# Substitutions in a minibinder against ClpS

The target was the ATP-dependent Clp protease adapter ClpS from the Rhizobium/Agrobacterium group.

Target sequence: MRDNDTVLKPKKQTELKLDKPKLYKVILHNDDYTPREFVTLVLKVVFRMSEETGYRFMMTAHKLGSCVIVVCAKDIAETKVTEAMDLAKSRDFPLMFTAEPEE

Starting binder: SDEAREIINDLRRLIQKLQRSTGDDDDELRREIKKLIRRLERAERRSVPSKRFKSILSFLIRALKRFIFTGSYPAIIRDIEFVIDRLE

Predicted starting complex, target first:
Amino acid sequence: MRDNDTVLKPKKQTELKLDKPKLYKVILHNDDYTPREFVTLVLKVVFRMSEETGYRFMMTAHKLGSCVIVVCAKDIAETKVTEAMDLAKSRDFPLMFTAEPEE
Amino acid sequence: SDEAREIINDLRRLIQKLQRSTGDDDDELRREIKKLIRRLERAERRSVPSKRFKSILSFLIRALKRFIFTGSYPAIIRDIEFVIDRLE
Repeated sequence: MRDNDTVLKPKKQTELKLDKPKLYKVILHNDDYTPREFVTLVLKVVFRMSEETGYRFMMTAHKLGSCVIVVCAKDIAETKVTEAMDLAKSRDFPLMFTAEPEE
Repeated sequence: SDEAREIINDLRRLIQKLQRSTGDDDDELRREIKKLIRRLERAERRSVPSKRFKSILSFLIRALKRFIFTGSYPAIIRDIEFVIDRLE
């Protein structure tokens, strides 16, 4: 009878680089206090949007409560959310952005 | 204000419960969050002197309701931390 210790000690492959980077949704949340012009400015400065594109996202969040404005890598999404939230906080605006996994 | 401070304290306690959870107490946590949602909805409807405060409550209520549906612990912890930062 062959012993099973060599078969029963499979090395766990816990660290392979087969996982694709997760994409993250950046979500703009509506708030009724922050001026529309400021929301658009944040979208232009932090997210590099045109005036027109920023206005459309701002209005979509206003109408629907929130909207996805970009899908990107986790590090980028978190950095941009932090930048946007810091800019809003510097003006005492409760403007909220979040980053959530797409899947 | 006293109301904001009370909400912050409740949110800090909720974060601790969420961070300690292994998922086996999800039903209890969901019941607590549903009670919190009702309290926050009442607070949002009261004559709150600050439109800023009301806007933050509205975001928090939506975040908590989303958690009831998704069950995402990392997302709700992140959202609560943002709310705490904005309230104080």

All structures and binding changes described here were computed by a predictive model, not measured.

## The contact face of helices 3 and 4

The first mutant, p.Arg86Phe, replaced a helix 4 arginine that lay against target Met85 and Lys89 and hydrogen-bonded to the Met85 backbone. Predicted affinity fell. No reliable binding pose emerged, perhaps because the starting interface depended on that hydrogen bond.

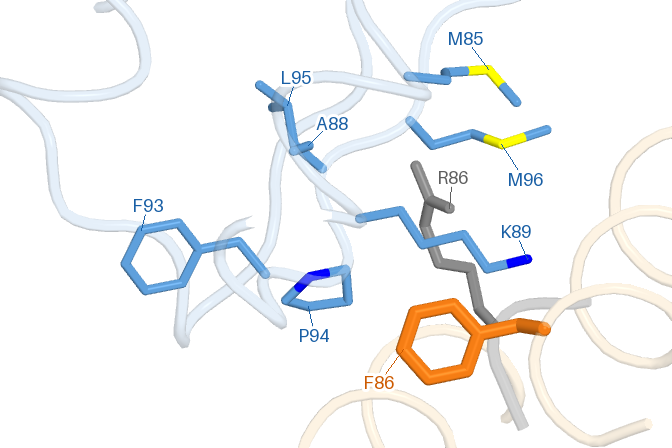
Binder p.Arg86Phe near target Met85, Lys89 and Pro94, with the old side chain gray, the new one orange and target residues blue. Only one of the repeated predictions is pictured each time, with dashes for its possible hydrogen bonds; the text goes by what most predictions agree on, which may be fewer bonds.

In helix 3, p.Lys51Val/p.Arg52Asn/p.Phe59Trp/p.Arg66Met altered Arg52, which contacted target Tyr33, Asp92 and Pro94, and Phe59, which rested on target His29 and Met96. The other old residues only grazed the target. This was a poorer predicted binder, with an uncertain pose and no identifiable single cause.

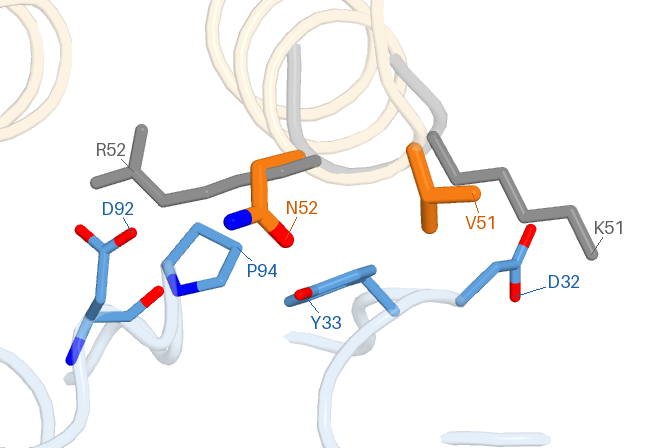
Binder p.Arg52Asn and p.Lys51Val laid onto the earlier pose, with target Asp32, Tyr33, Asp92 and Pro94.

On its own, p.Arg52Met removed the arginine's salt bridge and backbone hydrogen bond to target Asp92. It was expected to reduce affinity, and the model could not place it with confidence. Methionine is long but uncharged, suggesting that length alone was insufficient here.

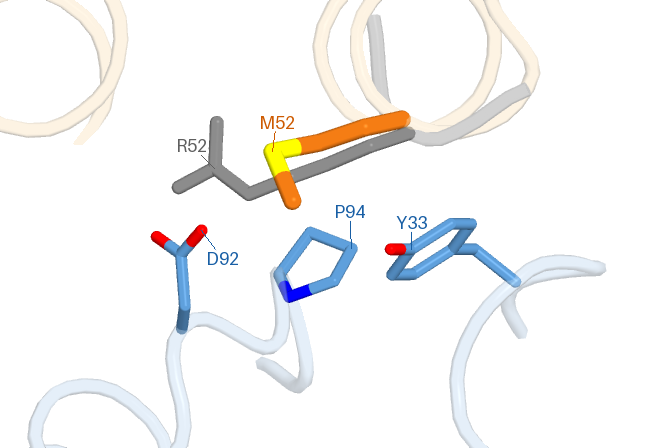
Binder p.Arg52Met with target Tyr33, Asp92 and Pro94.

The mutant p.Lys51Arg/p.Phe59Leu/p.Phe69Arg/p.Phe82Tyr spanned both helices. Lys51 had brushed target Tyr33, Phe59 had covered His29 and Met96, Phe69 had lacked a stable partner, and Phe82 had touched Val81, Met85 and Met96. Predicted affinity rose sharply, and this became the baseline.

Binder Arg51 now hydrogen-bonded to the target Asp32 backbone, Leu59 met Asp31, Pro94 and Met96, and Arg66 settled against His29, while Arg69 remained unengaged. Tyr82 lay against target Met85, Pro94, Leu95 and Met96 and hydrogen-bonded to the Leu95 backbone. Its hydroxyl plausibly added a polar anchor to aromatic packing, although no substitution could be credited individually.

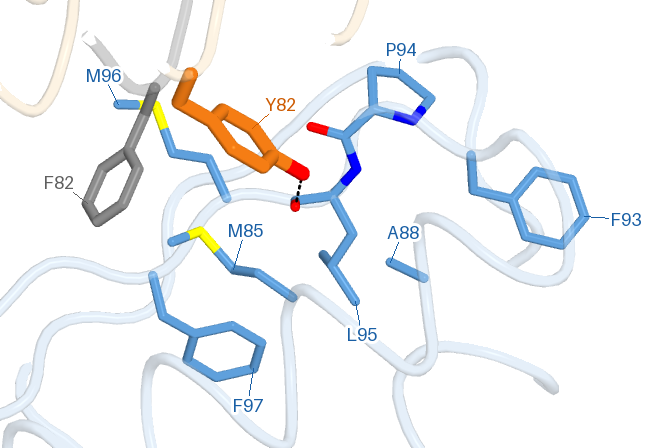
Binder p.Phe82Tyr with target Met85, Pro94, Leu95 and Met96.

## Around target Pro94 and Met96

The substitution p.Ile56Leu exchanged a helix 3 residue touching target Pro94 for its isomer. A large predicted loss followed. Leucine still reached Pro94, but binder Arg66 left target His29 and Tyr82 stopped packing against Leu95. Isoleucine's branching may have helped seat both helices.

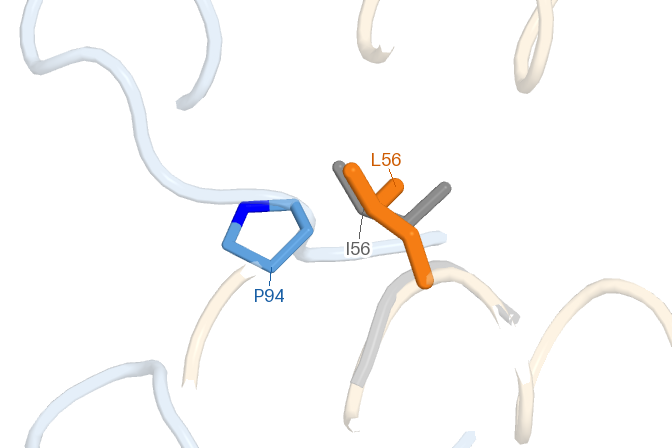
Binder p.Ile56Leu with target Pro94.

When p.Arg86Phe was tested on the new baseline, the arginine it replaced lay against target Lys89 and hydrogen-bonded to the Phe93 backbone. This time the mutant was a better predicted binder and was carried forward. The ring spread across target Lys89, Asp92, Phe93 and Pro94, apparently outweighing lost hydrogen bonds, including those from binder Arg52 to target Asp92 and Ser55 to Asp31. The reshaped interface probably supplied support that phenylalanine had lacked in the starting design.

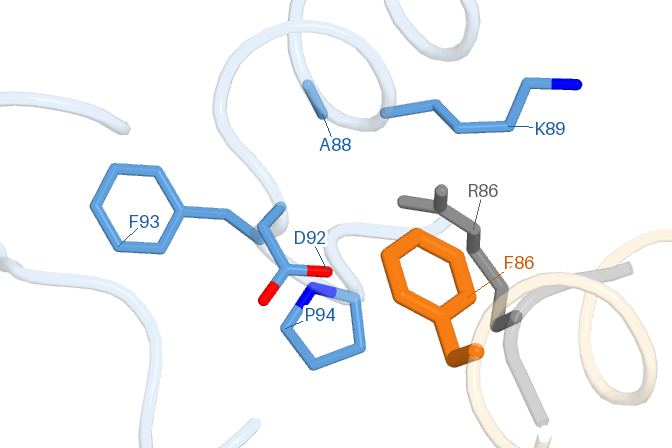
Binder p.Arg86Phe with target Lys89, Asp92, Phe93 and Pro94.

In helix 4, p.Asp79Met replaced an aspartate resting on target Met96. The mutant was expected to be a weaker binder. Methionine kept that contact, but binder Arg66 moved from target His29 to a salt bridge with Glu100, near the like charge of Lys25. Aspartate may have helped orient Arg66.

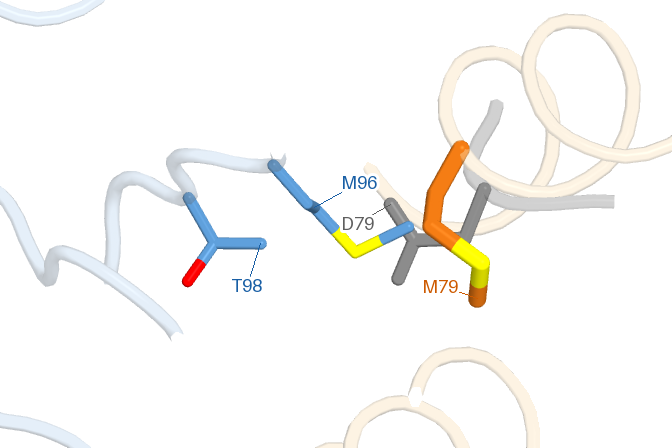
Binder p.Asp79Met with target Met96 and Thr98.

The pair p.Ser47Asp/p.Arg62Lys changed a loop serine with no lasting target contact and a helix 3 arginine hydrogen-bonded to the target Asn30 backbone. It gave a predicted gain and became the baseline. Asp47 stayed clear of the target, and Lys62 only skimmed Asn30. Binder Leu59 shifted from target Met96 to Asp31, and Tyr82 regained Pro94, but these small changes did not clearly explain the result.

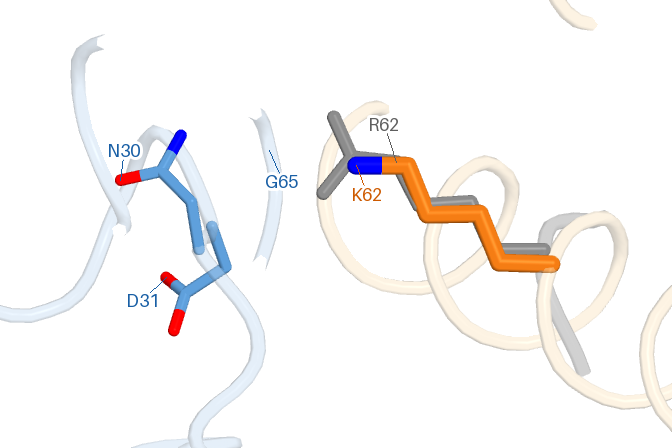
Binder p.Arg62Lys with target Asn30, Asp31 and Gly65.

In p.Arg51Glu/p.Arg78Leu/p.Asp79Arg/p.Phe86Met, the replaced residues were the hydrogen-bond donor to target Asp32, an unengaged arginine, the aspartate on Met96 and the ring beside Pro94. Predicted affinity fell steeply, and no dependable pose remained. Glutamate near the target's acidic Asp31 and Asp32 was one possible cause among several.

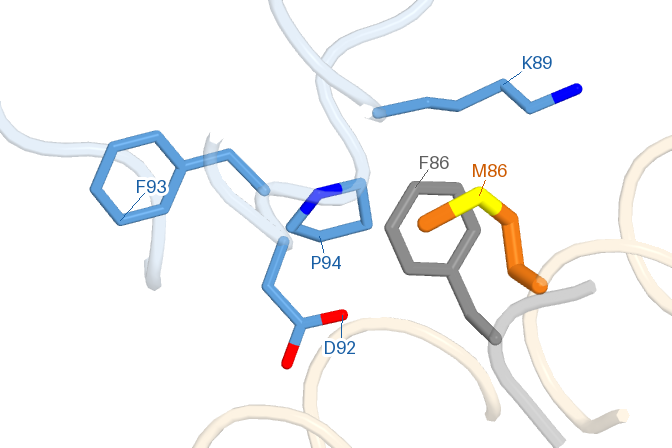
Binder p.Phe86Met with target Lys89, Asp92, Phe93 and Pro94.

The single substitution p.Phe86Leu removed the ring covering target Lys89, Asp92, Phe93 and Pro94. It was expected to reduce affinity. Leucine reached only Pro94, and binder Arg69 lost a salt bridge it had by then formed with target Glu100. The patch seemed to need a broader side chain than leucine.

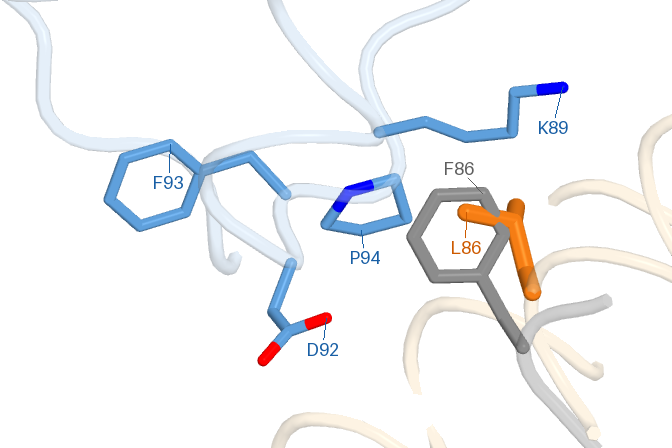
Binder p.Phe86Leu with target Lys89, Asp92, Phe93 and Pro94.

## Target His29 and the flanking loops

The mutant p.Arg51Leu/p.Ser55Met/p.Arg66His/p.Asp85Asn replaced residues that hydrogen-bonded to target Asp32, lightly touched the Asp31–Tyr33 loop and Pro94, hydrogen-bonded to His29, and formed a salt bridge with Lys89, respectively. It was a much poorer predicted binder. Its pose was unresolved, though losing several polar anchors together was a plausible explanation.

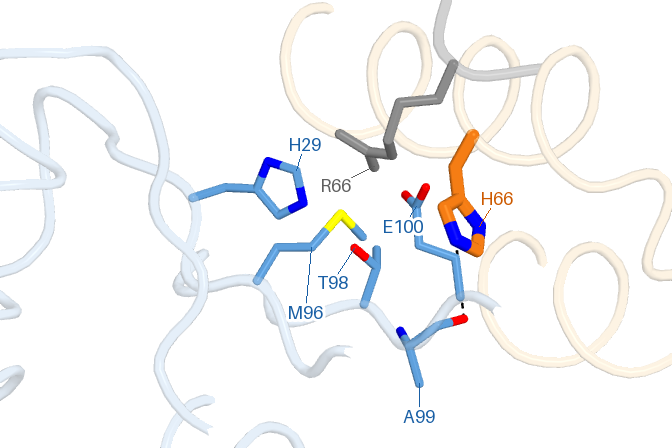
Binder p.Arg66His with target His29, Met96, Thr98 and Glu100.

Tested alone, p.Arg66His replaced the arginine that both lay against target His29 and hydrogen-bonded to it. Predicted affinity again fell sharply. Histidine met target Thr98 and Glu100 instead, while binder Leu59 left Asp31 and Tyr82 left Pro94. The shorter side chain probably could not hold His29, and might alone have accounted for the preceding loss.

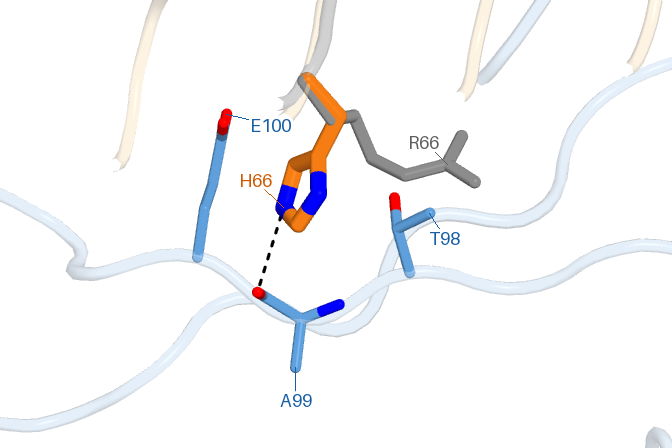
Binder p.Arg66His with target Thr98, Ala99 and Glu100, the old binder laid onto the new pose.

The combination p.Ile37Lys/p.Ser55Ala/p.Arg66Val/p.Phe86Leu altered a helix 2 residue without steady target contact, the peripheral serine, the partner of target His29 and the ring beside Pro94. It was expected to be a far weaker binder. Lys37 remained unengaged, Ala55 touched target Pro94, Val66 met Glu100, and Leu86 reached only Asp92 and Pro94. The loss was consistent with the earlier results of shortening binder residues 66 and 86.

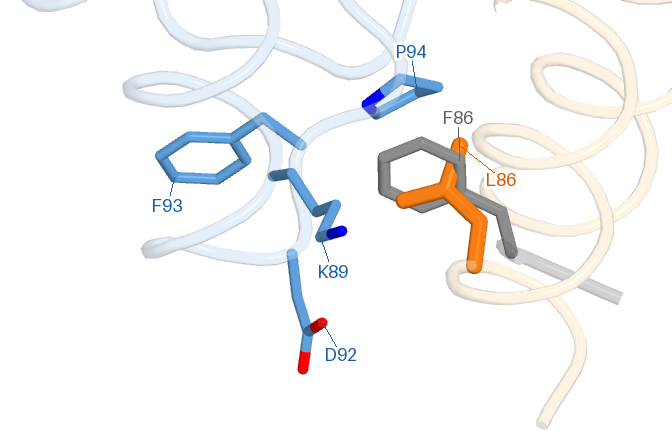
Binder p.Phe86Leu with target Lys89, Asp92, Phe93 and Pro94.

In p.Arg52Lys/p.Val83Phe, the arginine had rested on target Tyr33 and paired with Asp92, whereas the valine had scarcely reached Met96. The result was a predicted loss. Lysine preserved both interactions and phenylalanine pressed against Met96, so the contacts offered no explanation, although the larger ring may have crowded its neighbours.

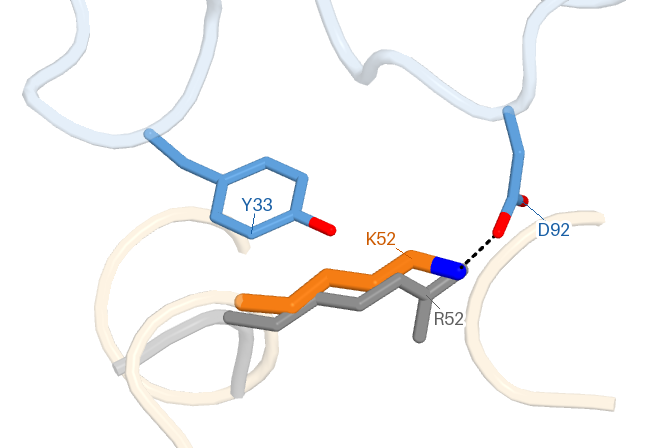
Binder p.Arg52Lys with target Tyr33 and Asp92.

The mutant p.Arg51His/p.Arg66Tyr/p.Tyr82Leu/p.Val83Leu replaced the residues hydrogen-bonded to target Asp32, His29 and Leu95, along with the valine near Met96. It was expected to reduce affinity greatly. No trustworthy pose was obtained, so the likely cost of removing these anchors could not be apportioned.

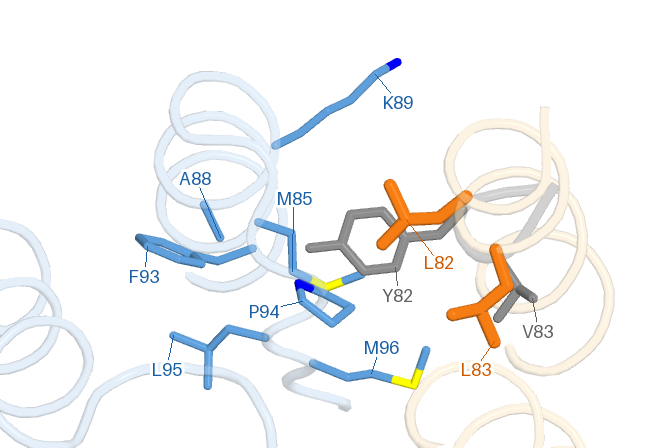
Binder p.Tyr82Leu and p.Val83Leu laid onto the earlier pose, with target Met85, Pro94, Leu95 and Met96.

## Near target Lys89, Asp31 and Asp92

The substitution p.Asp85Asn neutralized the helix 4 aspartate paired with target Lys89. Predicted affinity was essentially unchanged, and the baseline was kept. Asparagine still lay against the lysine, suggesting that the salt bridge contributed little.

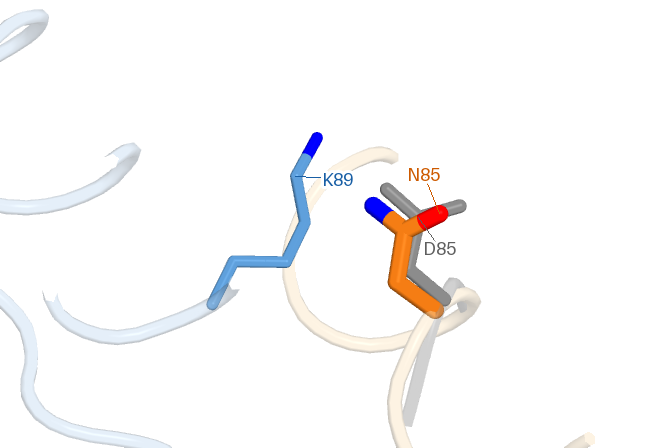
Binder p.Asp85Asn with target Lys89.

In helix 3, p.Leu59Met replaced the leucine lying on target Asp31 and Pro94. This was a poorer predicted binder. Methionine traded Asp31 for Met96, and binder Tyr82 lost target Pro94 while gaining a hydrogen bond to the Met85 backbone. Compact, branched leucine may have fitted this space better.

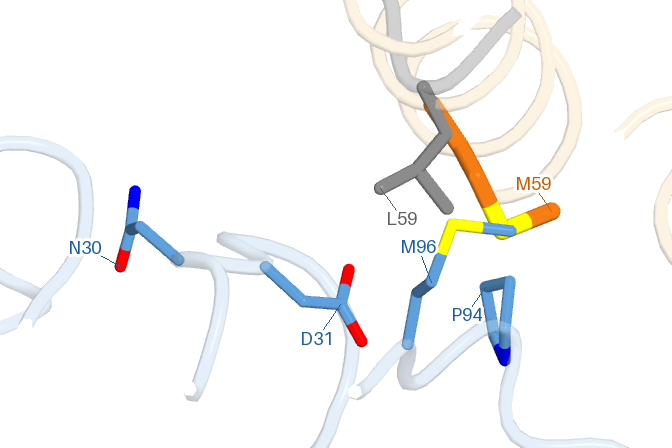
Binder p.Leu59Met with target Asn30, Asp31, Pro94 and Met96.

The pair p.Arg52Lys/p.Ala75Gln changed the partner of target Tyr33 and Asp92 together with a helix 4 alanine that had no stable contact. Predicted affinity held level, and neither substitution was retained. Lys52 kept the salt bridge, and Gln75 reached target Thr98. Lysine thus appeared tolerable, pointing tentatively to binder Phe83 as the cause of the earlier paired loss.

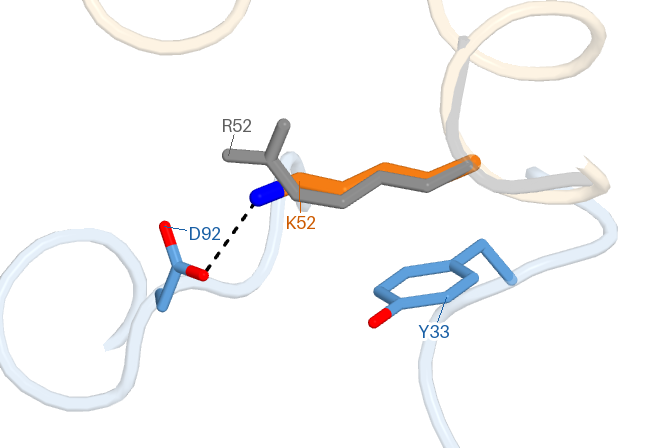
Binder p.Arg52Lys with target Tyr33 and Asp92.

## What the predictions favor against ClpS

The best design was p.Ser47Asp/p.Lys51Arg/p.Phe59Leu/p.Arg62Lys/p.Phe69Arg/p.Phe82Tyr/p.Arg86Phe. It had a confidently modelled interface and was a far better predicted binder than the starting design.

Final binder: SDEAREIINDLRRLIQKLQRSTGDDDDELRREIKKLIRRLERAERRDVPSRRFKSILSLLIKALKRFIRTGSYPAIIRDIEYVIDFLE

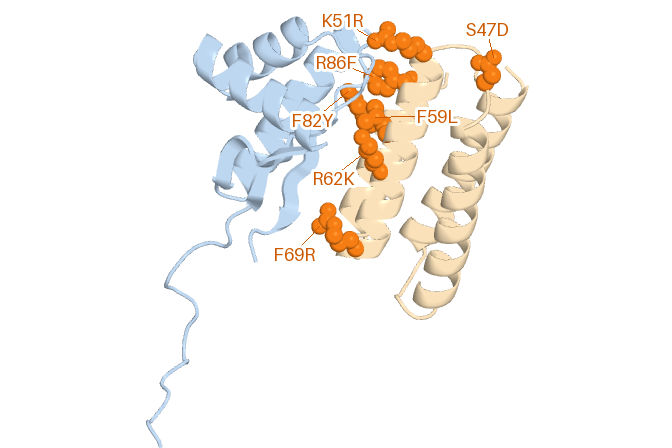
The final complex, with the target pale blue, the binder pale orange and side chains differing from the start as orange spheres.

The predictions favored close packing around target Pro94, bordered by polar anchors. On helix 4, binder Tyr82 combined a ring with a hydrogen bond to the target Leu95 backbone, while Phe86 covered the Lys89–Pro94 patch, a benefit seen only after the interface had been reshaped. On helix 3, branched Ile56 and Leu59 were preferred to their close analogues.

At the margins, the predictions favored long basic side chains: binder Arg66 against target His29, and arginine or possibly lysine at binder position 52 for target Asp92. Binder Arg51, at the target Asp32 backbone, and Arg69, at Glu100, belonged to the best design but were never tested alone.

The changes to avoid in the binder were shortening residue 66, neutralizing residue 52, shrinking Phe86, exchanging Ile56 for leucine, placing methionine at 59 or 79, and probably enlarging Val83. The charge of binder Asp85, by contrast, appeared dispensable.